Designing a minibinder for a Trifolium TF-B3 domain-containing protein

Target, a TF-B3 domain-containing protein from Trifolium: MASNNIETTLALEYLRAPLNPFPTTDHEKYVNDMRVKYRTYYLEYNISDGAVMLPRMFADDFGDDICRIANLIDSNDNQFEVLVEKINENVYLTHGWASLRDFYDLRYGAWLTLMYTGYGHFGLIVQNRFHEVLTPPTHVPPMKFVINKFGIPPHFISDLPESIELLSYSHDGRFFQLAHEKTLTYYDIRTGFLMIPYDGFGEFAFDEATTSIKLVDDCGNVWNCSLIFVTFPCKYFKVGGEWGRLVTARKMSIGLNIMIGAQPNGHSETIYLIIDP

Starting binder: MRLEDLLKMSAEEIAELLKGVDDIQEVYIQITDIFTDEEKKEVYEIGKKELKKPGGVEKLLKLILKILKNKPEKQRDIALNSAIEQVKKVAKNK

Predicted structure:
């Protein structure tokens, strides 16, 4: 009886040991693969649920290792932040799912394979309800979807949140001290550039010499964009770079209303986007 | 209205349609963005000189149409498709 508990404890300690980041032999690679398989979980994701409970074995093995924010990383290196809540010794992934749902175009639920690699990182494989592995669109660089950390209450409630959208990323209202609303035109959708005005917006937001900016969308993803100041025949700015990829990824169309925000500091390096405000 | 129909219209007909457009500056920058630096300067100088005069809008539009007709079709279609949505909106409201 006692020796069986000791042997089981030692076997579990072996499987729980940290992954070797630099395996050099076939044996070391095999051990890493075995440890990854031990910490791989297959879970049902229902799009109407606000949370996913990880198996109790994960909580027992790695509950003290995981941080408040986890990263789900798919095969194309796209990253999805999710909130981790630990309730009654169980570990839940509770918020951030909207970005994953929308990026993979999930309509009917899915199955998730989560492979814990340590330090709050999970490898992610998504399958549709027909058990087909979904391949996300390829992006260069890969996408990163963040959650809004400012809206997270200091005490988390144990019940499944019907209000998961309240903990999804949302912009800080101070990012919209300068705001510009527009209806997207053919140019904005098809050319890889977004036109924004100089008068009333760009004149206060940007240094005219700035050639790059970050665009943060309303899912929290950061897009590396170019900024071009045009002076003839009149003054305006063009946002390029990854703008075209953003249009594709968010399925934006002609006639869609957007709002763009910036701070009036004259040297902004970031602008903020709300789709369909 | 079709894109090719816009290119067949006189400057005077186009000027009349543009009177109803809510954001004429947006149309203007979208049309002229594909122009070369020399063409942009020419449009600017004609606009500066002529817009306050009778027939100045029509004169500027004649220059813009001349430049557009000489552009490759792909570039021309980008500029004109952006403008035609505003023109369709005006025609629909009549």
């Amino acid at each position: 009886m006692a020796s069986n508990n000791i042997e089981t404890t030692l076997a579990l300690e072996y499987l729980r040991a940290p992954l070797n980041p630099f395996p050099t032999t076939d044996h070391e690679k095999y051990v890493n693969d075995m440890r990854v398989k031990y910490r791989t979980y297959y879970l049902e994701y229902n799009i109407s649920d606000g949370a996913v409970m990880l198996p109790r074995m994960f909580a027992d093995d790695f509950g003290d290792d995981i941080c408040r924010i986890a990263n789900l990383i798919d095969s194309n290196d796209n990253q999805f932040e999710v909130l981790v809540e630990k309730i009654n010794e169980n570990v839940y992934l509770t918020h951030g799912w909207a970005s994953l749902r929308d990026f993979y175009d999930l309509r009917y639920g899915a199955w998730l394979t989560l492979m814990y690699t340590g330090y709050g990182h999970f490898g992610l494989i998504v399958q549709n309800r027909f058990h087909e592995v979904l391949t996300p669109p390829t992006h260069v660089p890969p996408m990163k979807f963040v959650i809004n950390k400012f809206g997270i209450p200091p005490h988390f409630i144990s019940d499944l949140p019907e209000s998961i959208e309240l903990l999804s990323y949302s912009h800080d209202g101070r990012f919209f001290q300068l705001a510009h609303e527009k209806t997207l035109t053919y140019y904005d959708i098809r050319t890889g550039f977004l036109m924004i005005p100089y008068d009333g917006f760009g004149e206060f937001a940007f240094d005219e010499a700035t050639t790059s900016i970050k665009l943060v969308d309303d899912c929290g993803n950061v897009w590396n964009c170019s900024l071009i100041f045009v002076t003839f025949p009149c003054k305006y700015f063009k946002v390029g770079g990854e703008w075209g990829r953003l249009v594709t990824a968010r399925k934006m169309s002609i006639g869609l209303n957007i709002m763009i925000g910036a701070q009036p500091n004259g040297h902004s390096e970031t602008i903020y986007l709300i789709i369909d405000p | 209205m079709r894109l090719e129909d816009l290119l067949k219209m006189s400057a005077e007909e186009i000027a009349e349609l543009l009177k109803g457009v809510d954001d004429i500056q947006e149309v203007y920058i979208q049309i002229t963005d594909i122009f070369t630096d020399e063409e942009k300067k020419e449009v600017y100088e004609i606009g500066k000189k002529e817009l306050k005069k009778p027939g100045g809008v029509e004169k500027l539009l004649k220059l813009i149409l001349k430049i557009l007709k000489n552009k490759p079709e792909k570039q021309r279609d980008i500029a004109l498709n952006s403008a035609i949505e505003q023109v369709k909106k005006v025609a629909k409201n009549k």

All structures and binding changes described here are computer predictions, not laboratory measurements.

1. How is the predicted favourability of binding affected by I78Y and N81M in the binder? It goes down sharply. In the starting design, Ile78 and Asn81 of helix 6 rest against the target's Tyr186, and Ile78 also meets its Thr191. Both replacements are larger and may crowd this patch, but the mutant cannot be placed reliably, so its contacts are unknown.

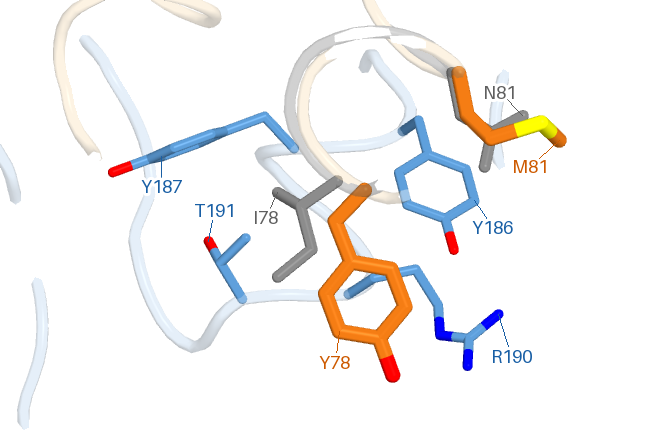
I78Y and N81M overlaid on the earlier pose near target Tyr186 and Thr191, with old side chains gray, new ones orange and target residues blue. Here and below, any dashes link polar atoms that lie close in one sampled model; the discussion ignores those that don't recur across predictions.

2. Should I expect I29Y and N81F to leave predicted binding intact, or change it? Change it, for the worse. The binder's Ile29, on helix 3, lies against the target's Met195 and Tyr236. An aromatic ring may be too bulky there, while phenylalanine removes the polar amide at binder position 81. With no dependable pose, either could be responsible.

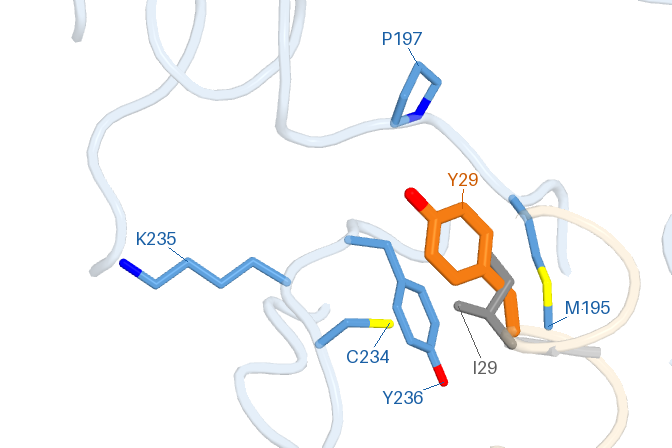
I29Y with target Met195, Cys234 and Tyr236.

3. Suppose someone swapped in I64V and N81I. Would that be a predicted upgrade for binding? No, a large downgrade. The binder's Ile64, on helix 5, has no regular contact with the target, though shortening it could loosen the fold. Position 81 again turns hydrophobic beside the target's Tyr186, which may suit it poorly. The mutant's placement is too uncertain to tell.

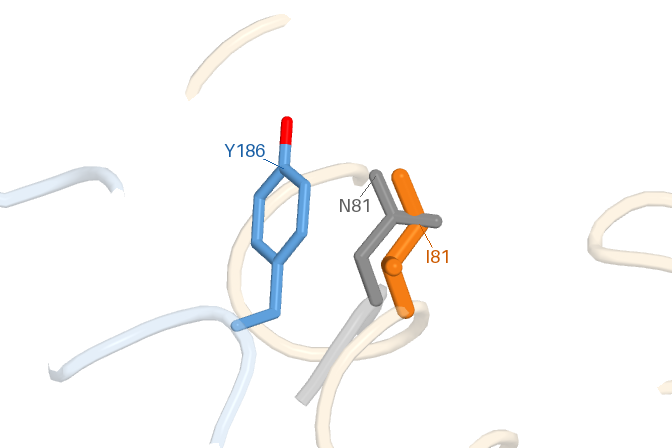
N81I beside target Tyr186.

4. Compared with the best design so far, does the version with Q25N, D33T and I78V have improved predicted binding? No, it has declined steeply. The binder's Asp33, on helix 3, hydrogen-bonds to the target's Tyr187 and Tyr236, touches Met195 and forms a salt bridge with Lys238. Neutral threonine cannot keep that charge pairing. The other substitutions shorten side chains that reach the target's Cys234, Tyr186 and Thr191. No trustworthy pose separates these effects.

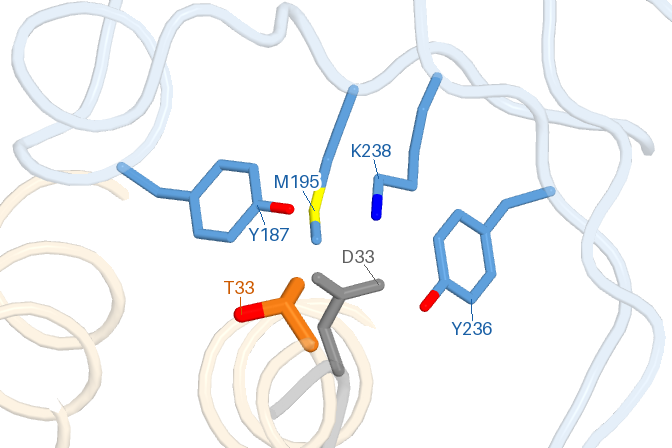
D33T overlaid on the earlier pose among target Tyr187, Met195, Tyr236 and Lys238.

5. What do L17E, Q30E and N81P do to the predicted favourability of binding? It falls a long way. The binder's Gln30, on helix 3, hydrogen-bonds to the target's Thr185 and lies against Tyr187 and Met195. Glutamate keeps the shape but adds charge and loses the hydrogen-bond donor. Proline may distort the binder's helix 6, and a charge replacing Leu17, outside the interface, may unsettle its fold. These remain guesses, as the pose is unresolved.

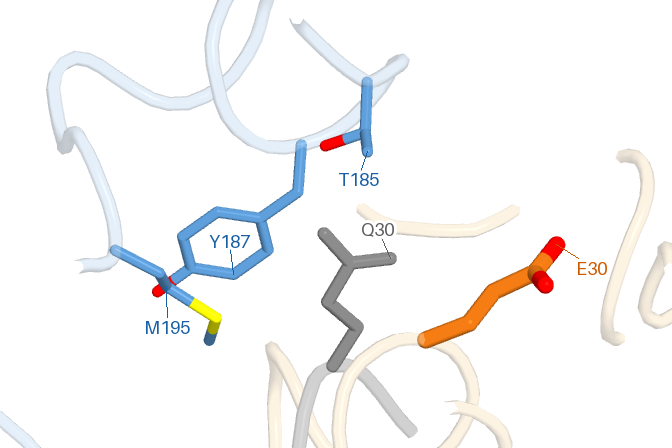
Q30E overlaid on the earlier pose near target Thr185, Tyr187 and Met195.

6. Would Y28R and D33S leave predicted binding intact, or change it? Change it, much for the worse. The binder's Tyr28, on helix 3, leans on the target's Pro233, and arginine replaces its ring with a flexible, charged chain. Serine at binder position 33 cannot form a salt bridge with the target's Lys238. That loss is a plausible cause, although no reliable complex emerges.

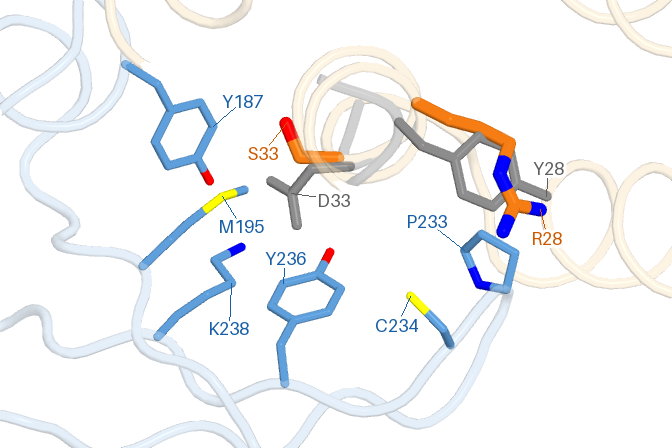
D33S and Y28R overlaid on the earlier pose near target Tyr187, Pro233, Tyr236 and Lys238.

7. Suppose we put in E26K, Y28N and D33N. Is that a predicted upgrade? No, a severe downgrade, and the mutant's position on the target is uncertain. The binder's Glu26, on helix 3, pairs with the target's Lys182, though it also sits near the like-charged Asp188. Lysine reverses both relationships. Binder position 28 loses its ring, and Asn33 keeps aspartate's shape without its charge. Giving up the salt bridges to the target's Lys182 and Lys238 together probably matters.

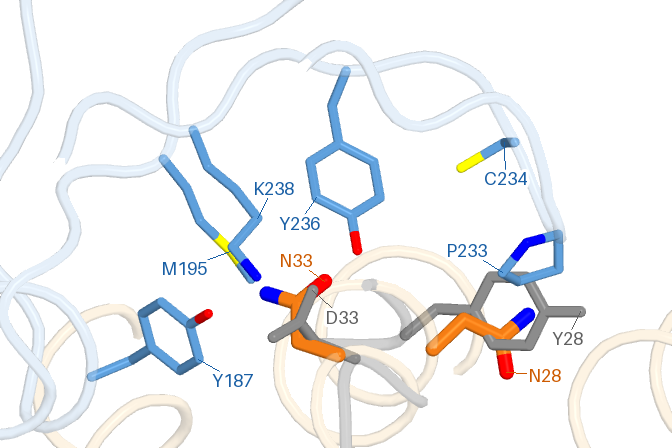
D33N and Y28N overlaid on the earlier pose near target Tyr187, Pro233, Tyr236 and Lys238.

8. Against the best design so far, do T32M and Y44L improve predicted binding? No, it declines. The binder's Thr32 touches the target's Pro233, and Tyr44, on helix 4, covers both Phe232 and Pro233. Aromatic rings stack well against phenylalanine and proline, so leucine may be a poorer partner for this loop. Methionine could also crowd it, and no convincing pose settles the matter.

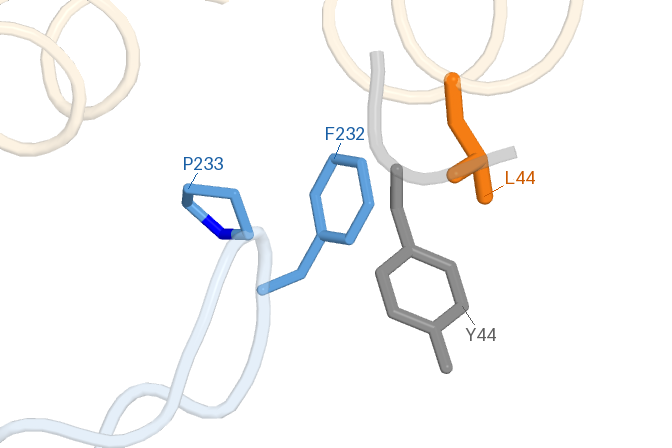
Y44L beside target Phe232 and Pro233.

9. How does the predicted favourability of binding respond to L17I and Q25K? It goes up. The binder's Gln25, on helix 3, only rests against the target's Cys234. Lysine keeps that contact and adds a salt bridge to the target's Asp199, while the binder's Asp33 now also nestles against target Tyr236. Binder position 17 stays out of the interface, so the new charge pair is the likelier explanation, though it is not tested alone. This mutant becomes the best design so far, and both substitutions carry forward.

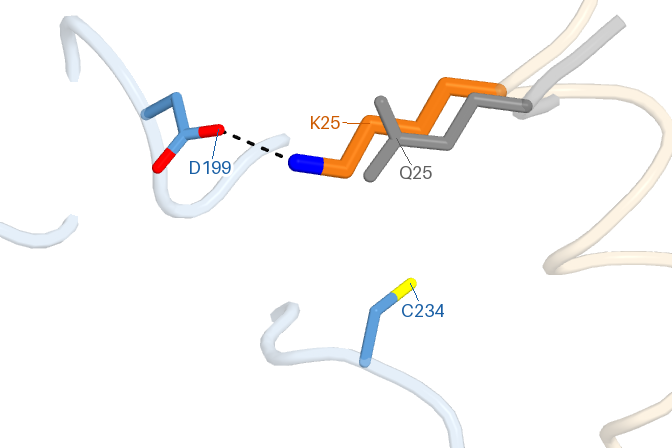
Q25K with target Asp199 and Cys234.

10. Should I expect L7K, S82T and I84K to preserve predicted binding, or change it? Change it, for the worse. The binder's Ser82, on helix 6, hydrogen-bonds to the backbone of the target's Tyr187, whereas Thr82 here only grazes Tyr186 and Tyr187. The binder's Glu85 reaches target Ile254, but its Tyr28 and Thr32 leave the target's Pro233 loop. Neither new lysine engages the target. Both replace hydrophobic residues, so they may disturb how the binder's helices fit together.

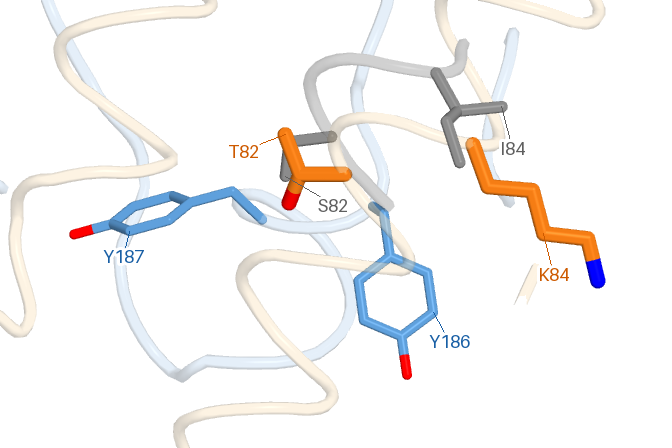
S82T and I84K near target Tyr186 and Tyr187.

11. Suppose someone introduced I29L, L61A and N81Q. Would that be a predicted upgrade? No, a downgrade. The binder's Leu29 keeps isoleucine's contacts with the target's Met195 and Tyr236 and extends to Pro233 and Cys234, and Gln81 still meets target Tyr186. However, binder Tyr28, Thr32 and Asp33 lose touch with target Cys234, Pro233 and Met195, respectively. The contacts do not clearly explain the decline. Ala61, away from the target on helix 5, may leave a gap within the binder.

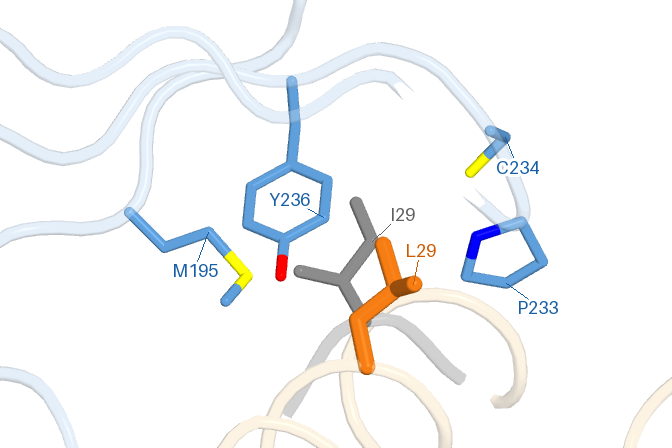
I29L with target Met195, Pro233, Cys234 and Tyr236.

12. Next to the best design so far, has the K25R, Y28N and I29V version improved predicted binding? No, it has declined greatly. Arginine keeps the charge facing the target's Asp199, but changes its shape. Binder Asn28 lacks the ring that lies against the target's Pro233 and Cys234, and Val29 offers less surface to its Met195 and Tyr236. The binder may underfill this patch, although no credible pose confirms it.

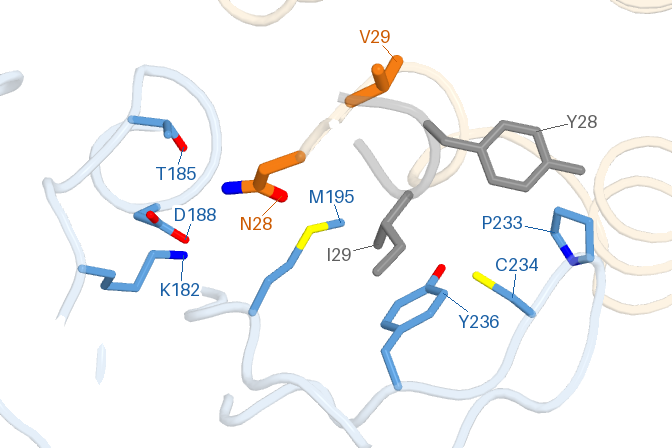
Y28N and I29V overlaid on the earlier pose near target Met195, Pro233, Cys234 and Tyr236.

13. How is the predicted favourability of binding affected by G20N, I29L and S82T? It goes up greatly. The binder's Leu29 again spans the target's Met195, Pro233, Cys234 and Tyr236, and this time Thr82 keeps the hydrogen bond to the backbone of target Tyr187. New hydrogen bonds join binder Gln30 to target Asp188 and binder Asn81 to target Tyr186, which binder Glu85 now also touches. The binder's Tyr28 and Thr32 leave the Pro233 loop, so those contacts seem dispensable, and its Asn20 stays clear of the target. I29L and S82T each appeared in a poorer mutant, so their value may depend on the accompanying substitutions. All three carry forward in the new best design so far.

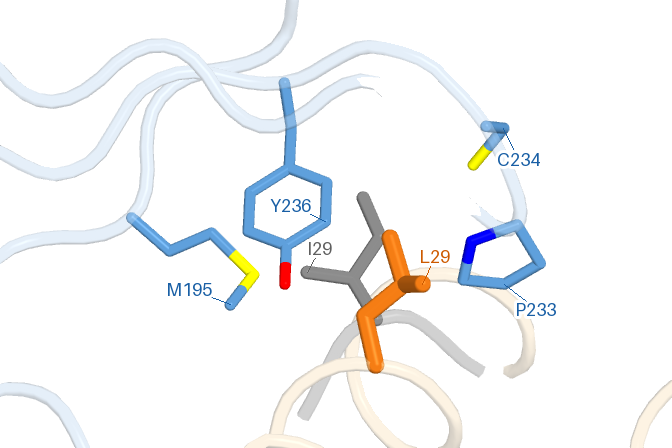
I29L among target Met195, Pro233, Cys234 and Tyr236.

14. Will K25W, Q30L and I78H leave predicted binding intact, or change it? Change it, greatly for the worse. Tryptophan cannot form the salt bridge to the target's Asp199, and leucine's side chain cannot hydrogen-bond to its Thr185 or Asp188. Histidine puts a polar ring where binder Ile78 meets target Thr191. The missing polar pairings are a reasonable explanation, but the mutant has no dependable pose.

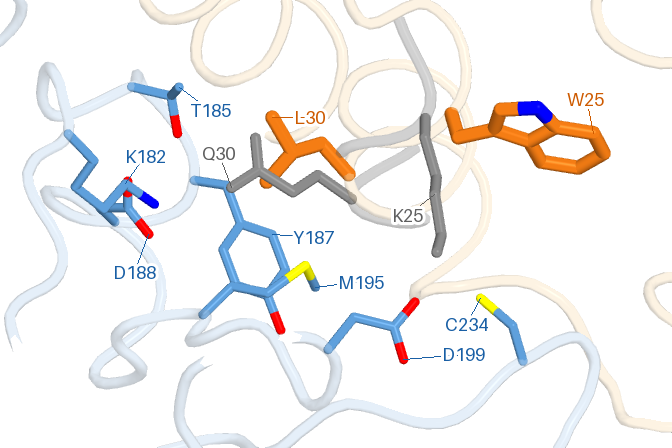
Q30L and K25W overlaid on the earlier pose near target Thr185, Asp188, Asp199 and Cys234.

The best design overall is mutant 13, carrying L17I, G20N, Q25K, I29L and S82T. It has a confidently modelled interface and is predicted to bind far better than the starting design.

Final binder: MRLEDLLKMSAEEIAEILKNVDDIKEVYLQITDIFTDEEKKEVYEIGKKELKKPGGVEKLLKLILKILKNKPEKQRDIALNTAIEQVKKVAKNK

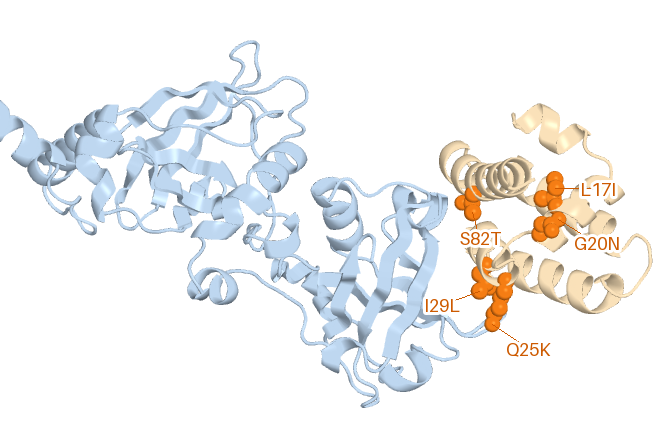
The final complex, with the target pale blue, the binder pale orange and side chains that differ from the start as orange spheres.

On the binder's helix 3, the predictions favor charged and polar side chains around a medium-sized hydrophobic one. Lys25, Glu26 and Asp33 complement the target's Asp199, Lys182 and Lys238, with Asp33 also hydrogen-bonding to target Tyr187 and Tyr236. Binder Gln30 bonds to target Thr185 and Asp188, and binder Leu29 fills the patch around target Met195.

On helix 4, they favor an aromatic Tyr44 against the target's Phe232 and Pro233, with binder Lys40 and Lys41 also lying along Phe232. On helix 6, they favor Ile78 against target Thr191, Asn81 bonding to target Tyr186, a small hydroxyl side chain at 82 for the backbone of target Tyr187, and Glu85 against target Tyr186 and Ile254.

The predictions argue against neutralizing the binder's Asp33, replacing Gln30 or Asn81, putting rings at 25, 29 or 78, and making its hydrophobic residues outside the interface charged or smaller. Every mutant combines substitutions, so these preferences are inferences rather than isolated effects.